Designing a two-helix minibinder for shikimate kinase

The starting design is a 67-residue minibinder that lays two helices against a shikimate kinase from the Bacteroidota/Chlorobiota group.

Target sequence: MVERQNKIYLTGFMGSGKSTLAPLLANVLGYTVLDLDAEIERLNNMTISEMFRIHGESYFREKEHTILLQTKQEENIIVALGGGTITIGDNLDIIKSSGLLVYLKTTPEVILRRVKRKETRPMLHDEKGIVLTDDALRERIRALLAKREPFYSQADITIEVGDVAIAFTVDRIIKSIRKHIDE

Starting design: MTEEEKKELIEKLYDIEDELNAMGIKLIYQLGKTKDKKEKKDIKRKIKILYEAHMEVLAARQKVEAL

Folding the sequences together gives this model.
């Protein structure tokens, strides 16, 4: 219980701001930062997409699980999780027994806007490579979010993010973490 | 105002919000690197001002969205 509070895991859908918020939080807290997906790519010298294509999903999930287990030995760290990480195997249990899980909750509309500004994202295209309409993309986002919400909702702290200044979001997250520690 | 003009104005307001966020990000990084209490207090003051400015632009955007 006592050591749980010095490891912070961030979860949320793509476009929730994990990659932006994690280094900012680490900087304010004096913590180190680990972007799980980026670390897997770095250690394997390939993108996740290449890894799926060459070695298959189970290979990626095995690497993901290994690095996640290694985080149990870390202190004073922010870990930005992949959007699907907590839905895989016993990963949620590992995370919750190791540290504090923070869900960055975002609306489908905010996700839609952020994903569209990155026009090369796979989510923008259907299975045939045709660019999805805004309505179709919104429904895809809503459906994927609904499938993952039962896992995200198990977070220790939920922070609604999106249509607010980034500094406000950082401040709210830090205050919530500190309040959770004091309880 | 046409729906296209409304969309263009909303996008311009989002671009301003993005720039305010970029400035805030830079100040948050400076805050984490700064050890001097007086400098930290000044950086926090600037972050608060940027936050307040951003909230005003966001409110304006939401009003335009309601048209």
């Amino acid at each position: 219980m006592v050591e749980r509070q010095n490891k912070i895991y961030l979860t949320g859908f793509m476009g929730s701001g994990k990659s932006t918020l994690a280094p900012l939080l680490a900087n304010v807290l004096g913590y180190t930062v680990l972007d799980l997906d980026a670390e897997i790519e770095r250690l394997n010298n390939m993108t996740i997409s290449e890894m799926f294509r060459i070695h298959g999903e189970s290979y990626f999930r095995e690497k993901e699980h290994t690095i996640l287990l290694q985080t149990k030995q870390e202190e004073n760290i922010i870990v930005a999780l992949g959007g699907g990480t907590i839905t895989i195997g016993d990963n949620l249990d590992i995370i919750k027994s190791s540290g504090l899980l923070v869900y960055l909750k975002t609306t489908p509309e905010v996700i839609l806007r952020r994903v569209k500004r990155k026009e090369t994202r796979p989510m923008l295209h259907d299975e045939k490579g045709i660019v999805l309409t805004d309505d179709a993309l919104r429904e895809r986002i809503r459906a994927l979010l609904a499938k993952r919400e039962p896992f995200y909702s198990q977070a220790d702290i939920t922070i609604e993010v999106g249509d607010v200044a980034i500094a406000f979001t950082v401040d709210r997250i830090i205050k919530s973490i500190r309040k959770h520690i004091d309880e | 105002m046409t729906e296209e003009e409304k969309k263009e104005l909303i996008e311009k307001l989002y671009d301003i919000e993005d720039e305010l966020n970029a400035m805030g990000i830079k100040l948050i990084y400076q805050l984490g690197k700064t050890k001097d209490k007086k400098e930290k207090k000044d950086i926090k003051r600037k972050i608060k001002i940027l936050y307040e400015a951003h909230m005003e632009v966001l409110a304006a955007r939401q009003k335009v969205e309601a048209l």

All structures and binding changes described here are computational predictions, not observations.

On the binder's first helix, Glu11, Asp15 and Asp18 form salt bridges with target Arg117, and Tyr14 rests against target Arg113. Asn21 hydrogen-bonds to the backbone of target Ile166, while Ile25, Ile28 and Tyr29 gather around target Leu24. On the second helix, Tyr51, His54, Leu58 and Arg61 follow the target from Phe168 back to Asp163, a stretch where a helix meets a loop.

1. The first round puts phenylalanine in place of Asn21, which bonds to target Ile166, and tyrosine in place of Lys33, which has no steady partner. Predicted affinity falls, and the start remains the running best. The variant has no reliable pose, but a lost backbone hydrogen bond is a plausible cost.

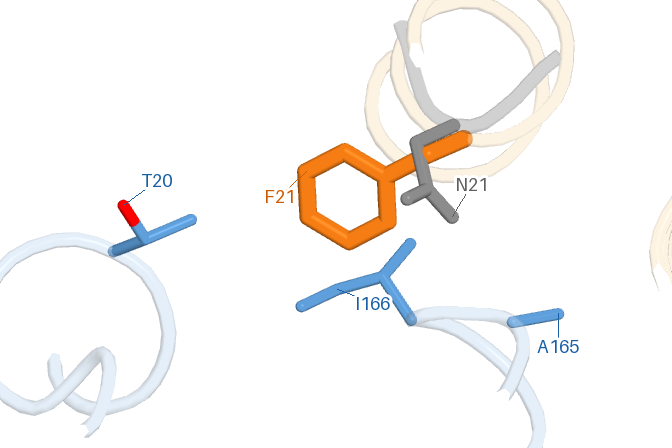
Phenylalanine in place of Asn21, overlaid on the earlier pose near target Ile166, with the old side chain gray, the new one orange and target residues blue. These views use one predicted model apiece and draw its polar contacts as dashes; only those that persist from model to model count as bonds in the text.

2. Glutamate goes in place of Asn21, beside target Ile166, and tyrosine in place of His54, which touches target Ala165. Predicted affinity rises, and both swaps are carried forward. Glu21 hydrogen-bonds to the backbone of target Ile166 and Ala167, probably because a carboxylate suits the exposed amide groups at the start of a helix. Tyr54 bonds to the backbone of target Asp163 and Ala165 and lies against target Val164, Ala165 and Phe168. Either swap, or both, could supply the gain.

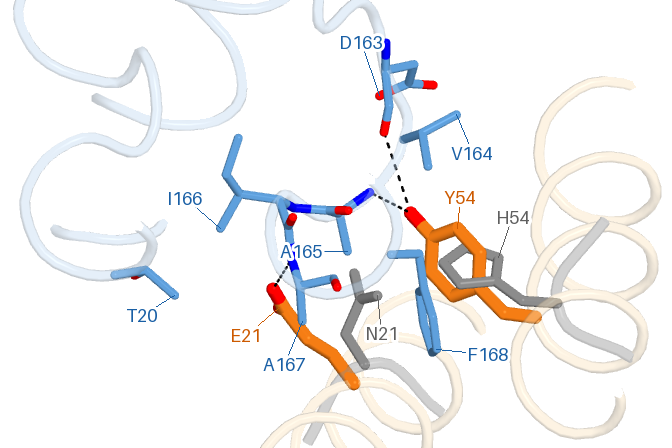
Glutamate in place of Asn21 and tyrosine in place of His54, along target Asp163 to Phe168.

3. Methionine in place of Glu11 and glutamate in place of Asp18 alter salt-bridge partners of target Arg117. Predicted affinity falls. With no dependable pose, the lost charge and the longer acid both remain suspects.

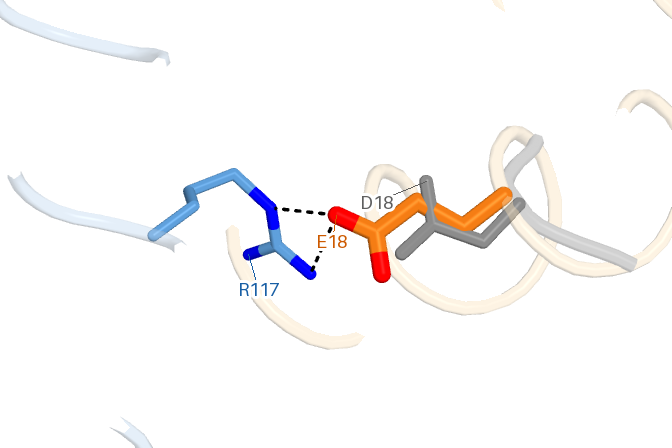
Glutamate in place of Asp18, beside target Arg117.

4. This round tries tryptophan in place of Glu21, which caps the target helix at Ile166, and alanine in place of Arg61, which pairs with target Asp163. Predicted affinity falls sharply. No clear pose emerges; presumably neither new side chain can replace the polar bonds removed.

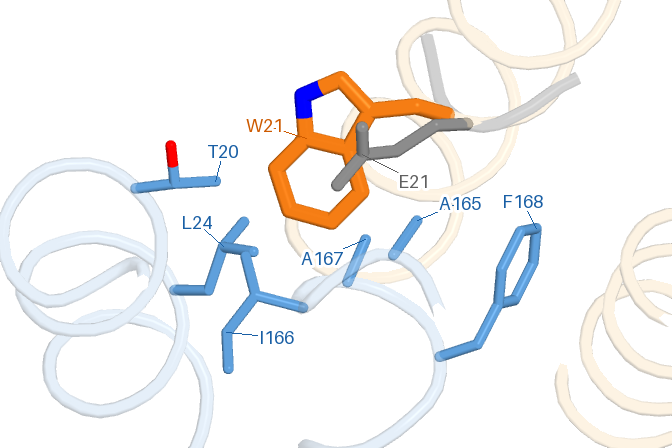
Tryptophan in place of Glu21, overlaid on the earlier pose near target Ile166 and Ala167.

5. Leucine in place of Ile25 and tyrosine in place of Ile28 change residues touching target Leu24 and Ala167, while valine in place of Met55 changes one touching target Val164. Predicted affinity falls. The pose is uncertain, though these nonpolar contacts may depend on side-chain shape.

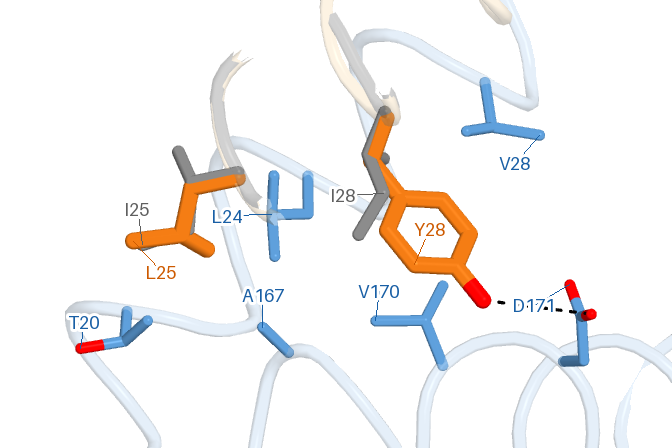
Tyrosine in place of Ile28 and leucine in place of Ile25, near target Leu24 and Ala167.

6. Glutamine goes in place of Tyr14, now against target Arg117, isoleucine in place of the capping Glu21, and phenylalanine in place of Ile25, beside target Leu24. The fall in predicted affinity is large. The variant cannot be placed reliably, and isoleucine's inability to cap a helix is only one possible cause.

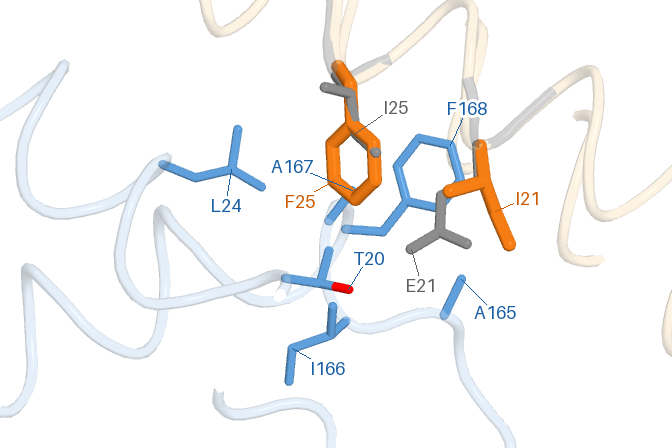
Isoleucine in place of Glu21 and phenylalanine in place of Ile25, overlaid on the earlier pose near target Leu24 and Ile166.

7. Next come phenylalanine in place of Tyr14, against target Arg117, and glutamate in place of Ile28, against target Leu24 and Ala167. Predicted affinity falls. The new contacts are unresolved; a charge on a nonpolar patch may be costly, as may the missing hydroxyl.

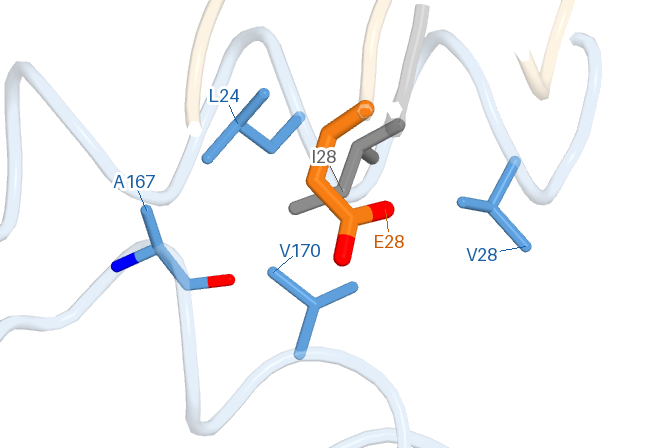
Glutamate in place of Ile28, near target Leu24 and Ala167.

8. Threonine goes in place of Ile47, which grazes target Phe168, and valine in place of Leu50, which rests on it. Predicted affinity holds about level, and neither swap is kept. Val50 still reaches the ring and Thr47 has no steady contact, so little seems to be gained or lost.

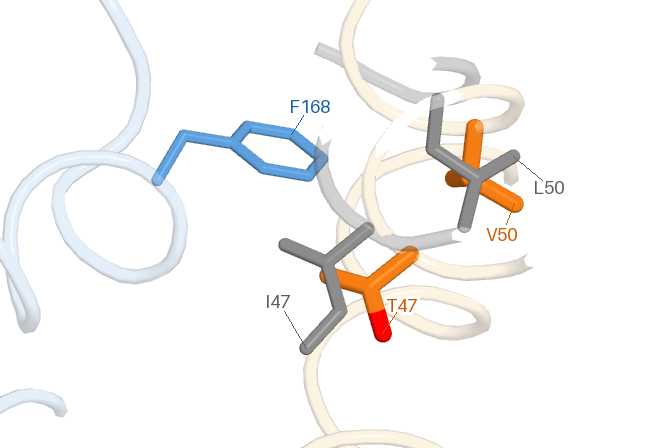
Valine in place of Leu50 and threonine in place of Ile47, near target Phe168.

9. Alanine in place of Glu21 and methionine in place of Arg61 revisit the helix cap and the salt bridge to target Asp163. Predicted affinity falls. No pose is trustworthy, but alanine is too small to crowd the site, which points toward lost polar bonds.

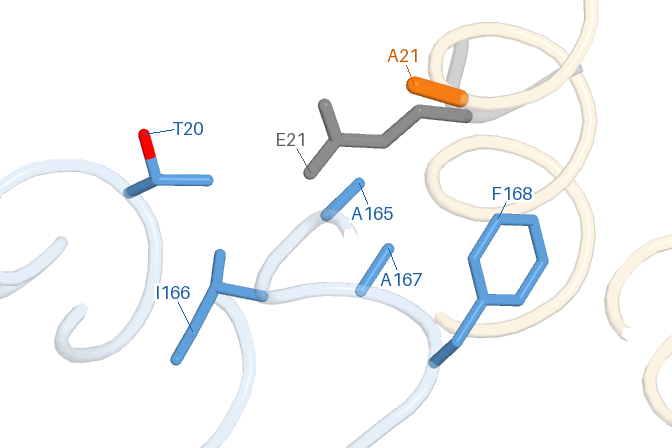
Alanine in place of Glu21, near target Ile166 and Ala167.

10. The swaps are aspartate in place of the capping Glu21, tyrosine in place of Lys33, which brushes target Asn27, and phenylalanine in place of Tyr51, against target Phe168. Predicted affinity falls. Aspartate may be too short to reach the target backbone, although the accompanying swaps and an unsettled pose leave this open.

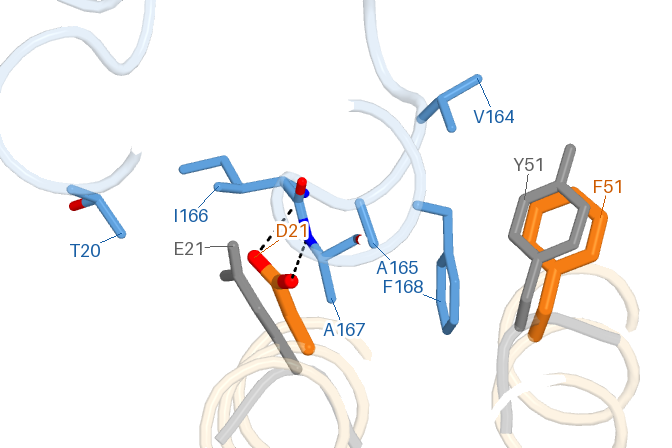
Aspartate in place of Glu21 and phenylalanine in place of Tyr51, near target Ile166 and Phe168.

11. Aspartate goes in place of Glu11, a partner of target Arg117, and threonine in place of Ile25, against target Leu24 and Ala167. Predicted affinity falls. Without a firm pose, shorter reach and reduced nonpolar surface are both plausible reasons.

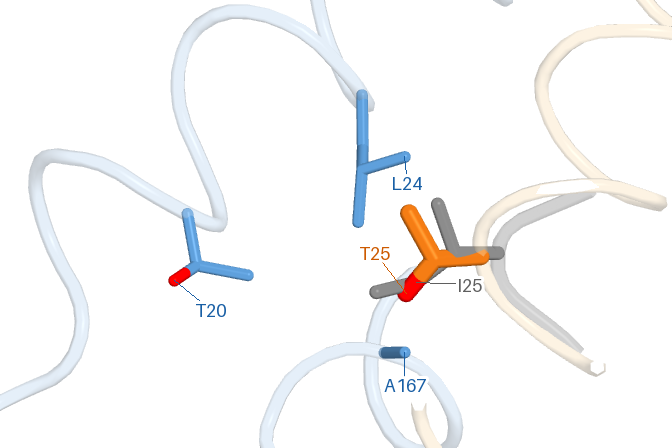
Threonine in place of Ile25, near target Leu24 and Ala167.

12. Phenylalanine in place of Glu21 and serine in place of Tyr54 change residues bonded to the target backbone between Asp163 and Ala167. Predicted affinity falls steeply. The binder finds no convincing pose, probably because the cap and the tyrosine's packing go together.

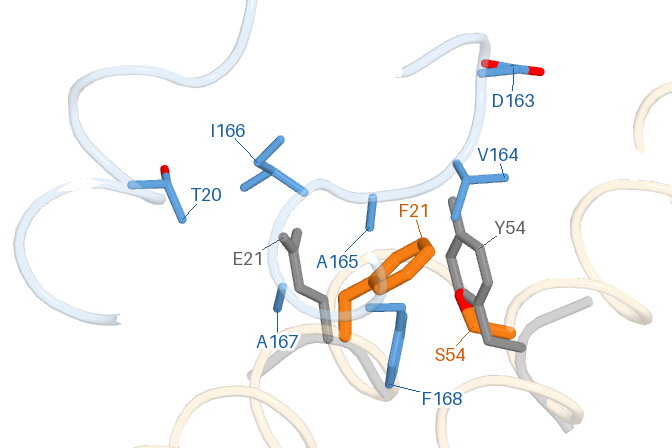
Phenylalanine in place of Glu21 and serine in place of Tyr54, overlaid on the earlier pose along target Asp163 to Phe168.

13. This round combines glutamate in place of Asp18, paired with target Arg117, and threonine in place of Arg61, paired with target Asp163. Predicted affinity falls. The geometry is uncertain, but threonine cannot form a salt bridge, and the longer acid may fit less well.

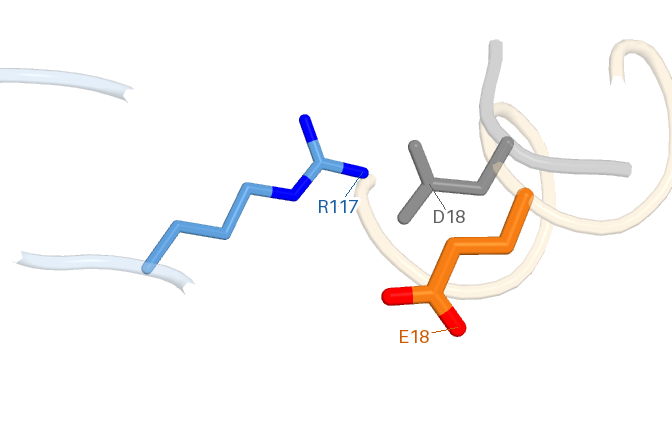
Glutamate in place of Asp18, next to target Arg117.

14. Alanine goes in place of Gly24, which skims target Phe168, and leucine in place of Tyr29, which lies on target Pro23, Leu24 and Asn27. Predicted affinity rises, giving a new running best. Ala24 now packs against target Phe168, and Leu29 keeps target Leu24 and Asn27. The added methyl may fill a gap and steady the binder's helix, though its effect is not isolated.

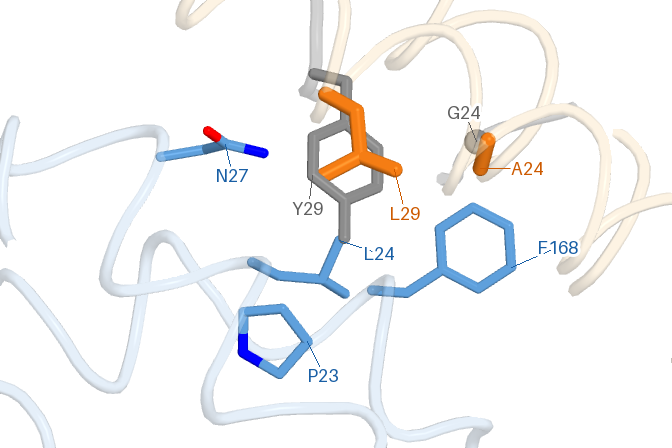
Leucine in place of Tyr29 and alanine in place of Gly24, with target Leu24, Asn27 and Phe168.

15. Lysine goes in place of both Leu20 and Gln62, which lightly touch target Phe168 and Asp163 respectively. Predicted affinity rises, and both swaps stay. Lys20 remains marginal, whereas Lys62 lies against target Asp163 and forms a salt bridge with it, making it the likelier contributor.

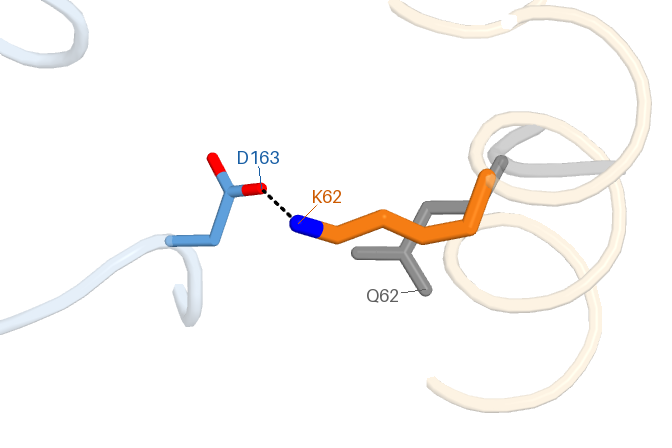
Lysine in place of Gln62, beside target Asp163.

16. The round brings glutamine in place of Asp18, paired with target Arg117, tyrosine in place of the capping Glu21, and isoleucine in place of Lys62, paired with target Asp163. Predicted affinity falls a long way. No pose is secure, plausibly because charged anchors disappear across the interface.

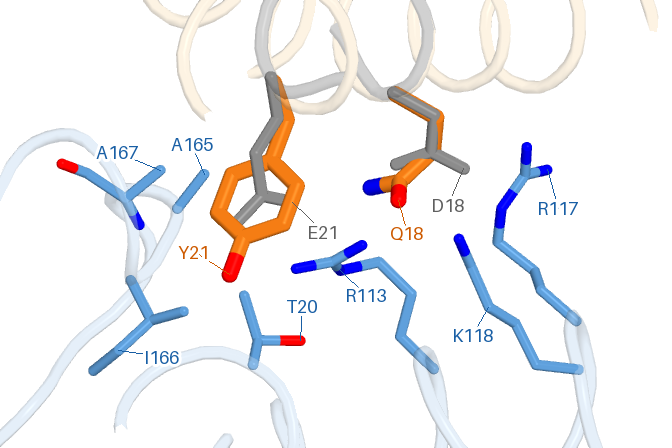
Tyrosine in place of Glu21 and glutamine in place of Asp18, overlaid on the earlier pose near target Arg117 and Ile166.

17. Leucine goes in place of Ile47, at the edge of target Phe168, lysine in place of Glu56, which has no steady partner, and arginine in place of Lys62, paired with target Asp163. Predicted affinity rises, and all three join the running best. Arg62 keeps the salt bridge, while Leu47 and Lys56 make no lasting contact. Binder Glu65 now sits near the like charge of target Asp163, and Ile25 loses target Ala167, so the contacts do not explain the gain.

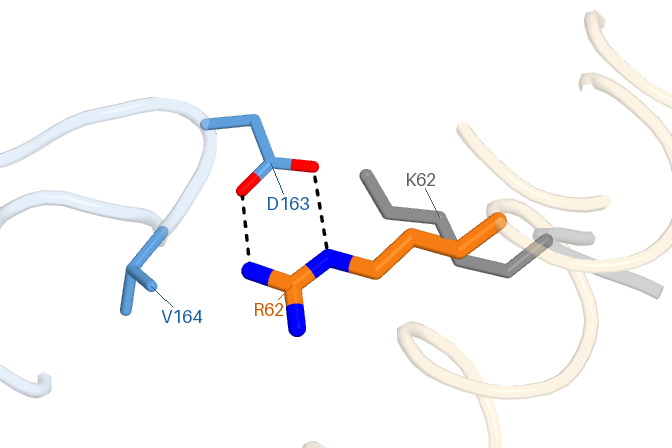
Arginine in place of Lys62, near target Asp163 and Val164.

18. Serine goes in place of Tyr51, against target Phe168, threonine in place of Tyr54, against target Val164, Ala165 and Phe168, and aspartate in place of Glu65, near target Asp163. Predicted affinity falls sharply. Ser51 and Thr54 still touch target Phe168, but position 54 loses its loop packing and backbone hydrogen bond, and Asp65 has no steady contact. Losing the rings probably outweighs any relief of repulsion.

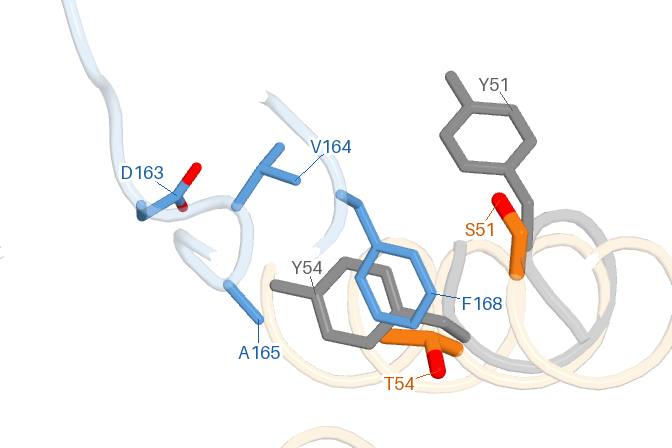
Threonine in place of Tyr54 and serine in place of Tyr51, near target Val164, Ala165 and Phe168.

The best design is that of round 17, with predicted affinity far above the start. It carries Lys20, Glu21, Ala24, Leu29, Leu47, Tyr54, Lys56 and Arg62.

Final design: MTEEEKKELIEKLYDIEDEKEAMAIKLILQLGKTKDKKEKKDIKRKLKILYEAYMKVLAARRKVEAL

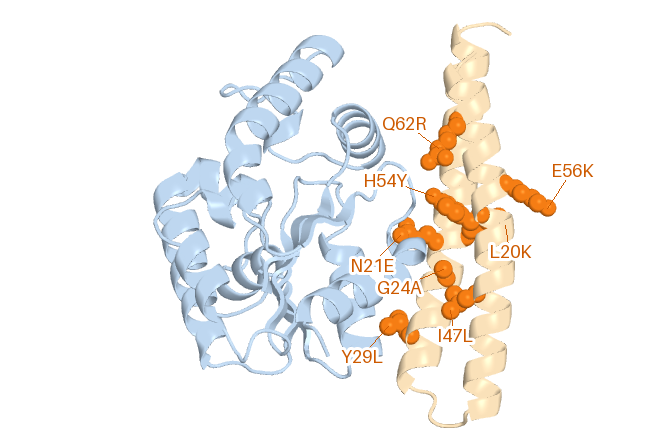
The final complex, with the target pale blue, the binder pale orange and side chains that differ from the start as orange spheres.

The predictions favor a binder that engages the target's exposed backbone, with glutamate at position 21 capping target Ile166 and Ala167, and tyrosine at 54 covering the adjoining loop. They also favor matched charges: acids at binder positions 11, 15 and 18 around target Arg117, and basic side chains at 61 and 62 beside target Asp163. Aliphatic residues at 25, 28 and 29 suit target Leu24, while the binder's Ala24, Leu50 and Tyr51 surround target Phe168.

Designs fare worst in the predictions when they put a bulky, largely nonpolar residue at 21 or a small one at 54. Altering the acids facing target Arg117, removing binder Arg61, or making 25 or 28 polar also accompanies lower predicted affinity. Because every round combines swaps, each preference for a single position remains an inference.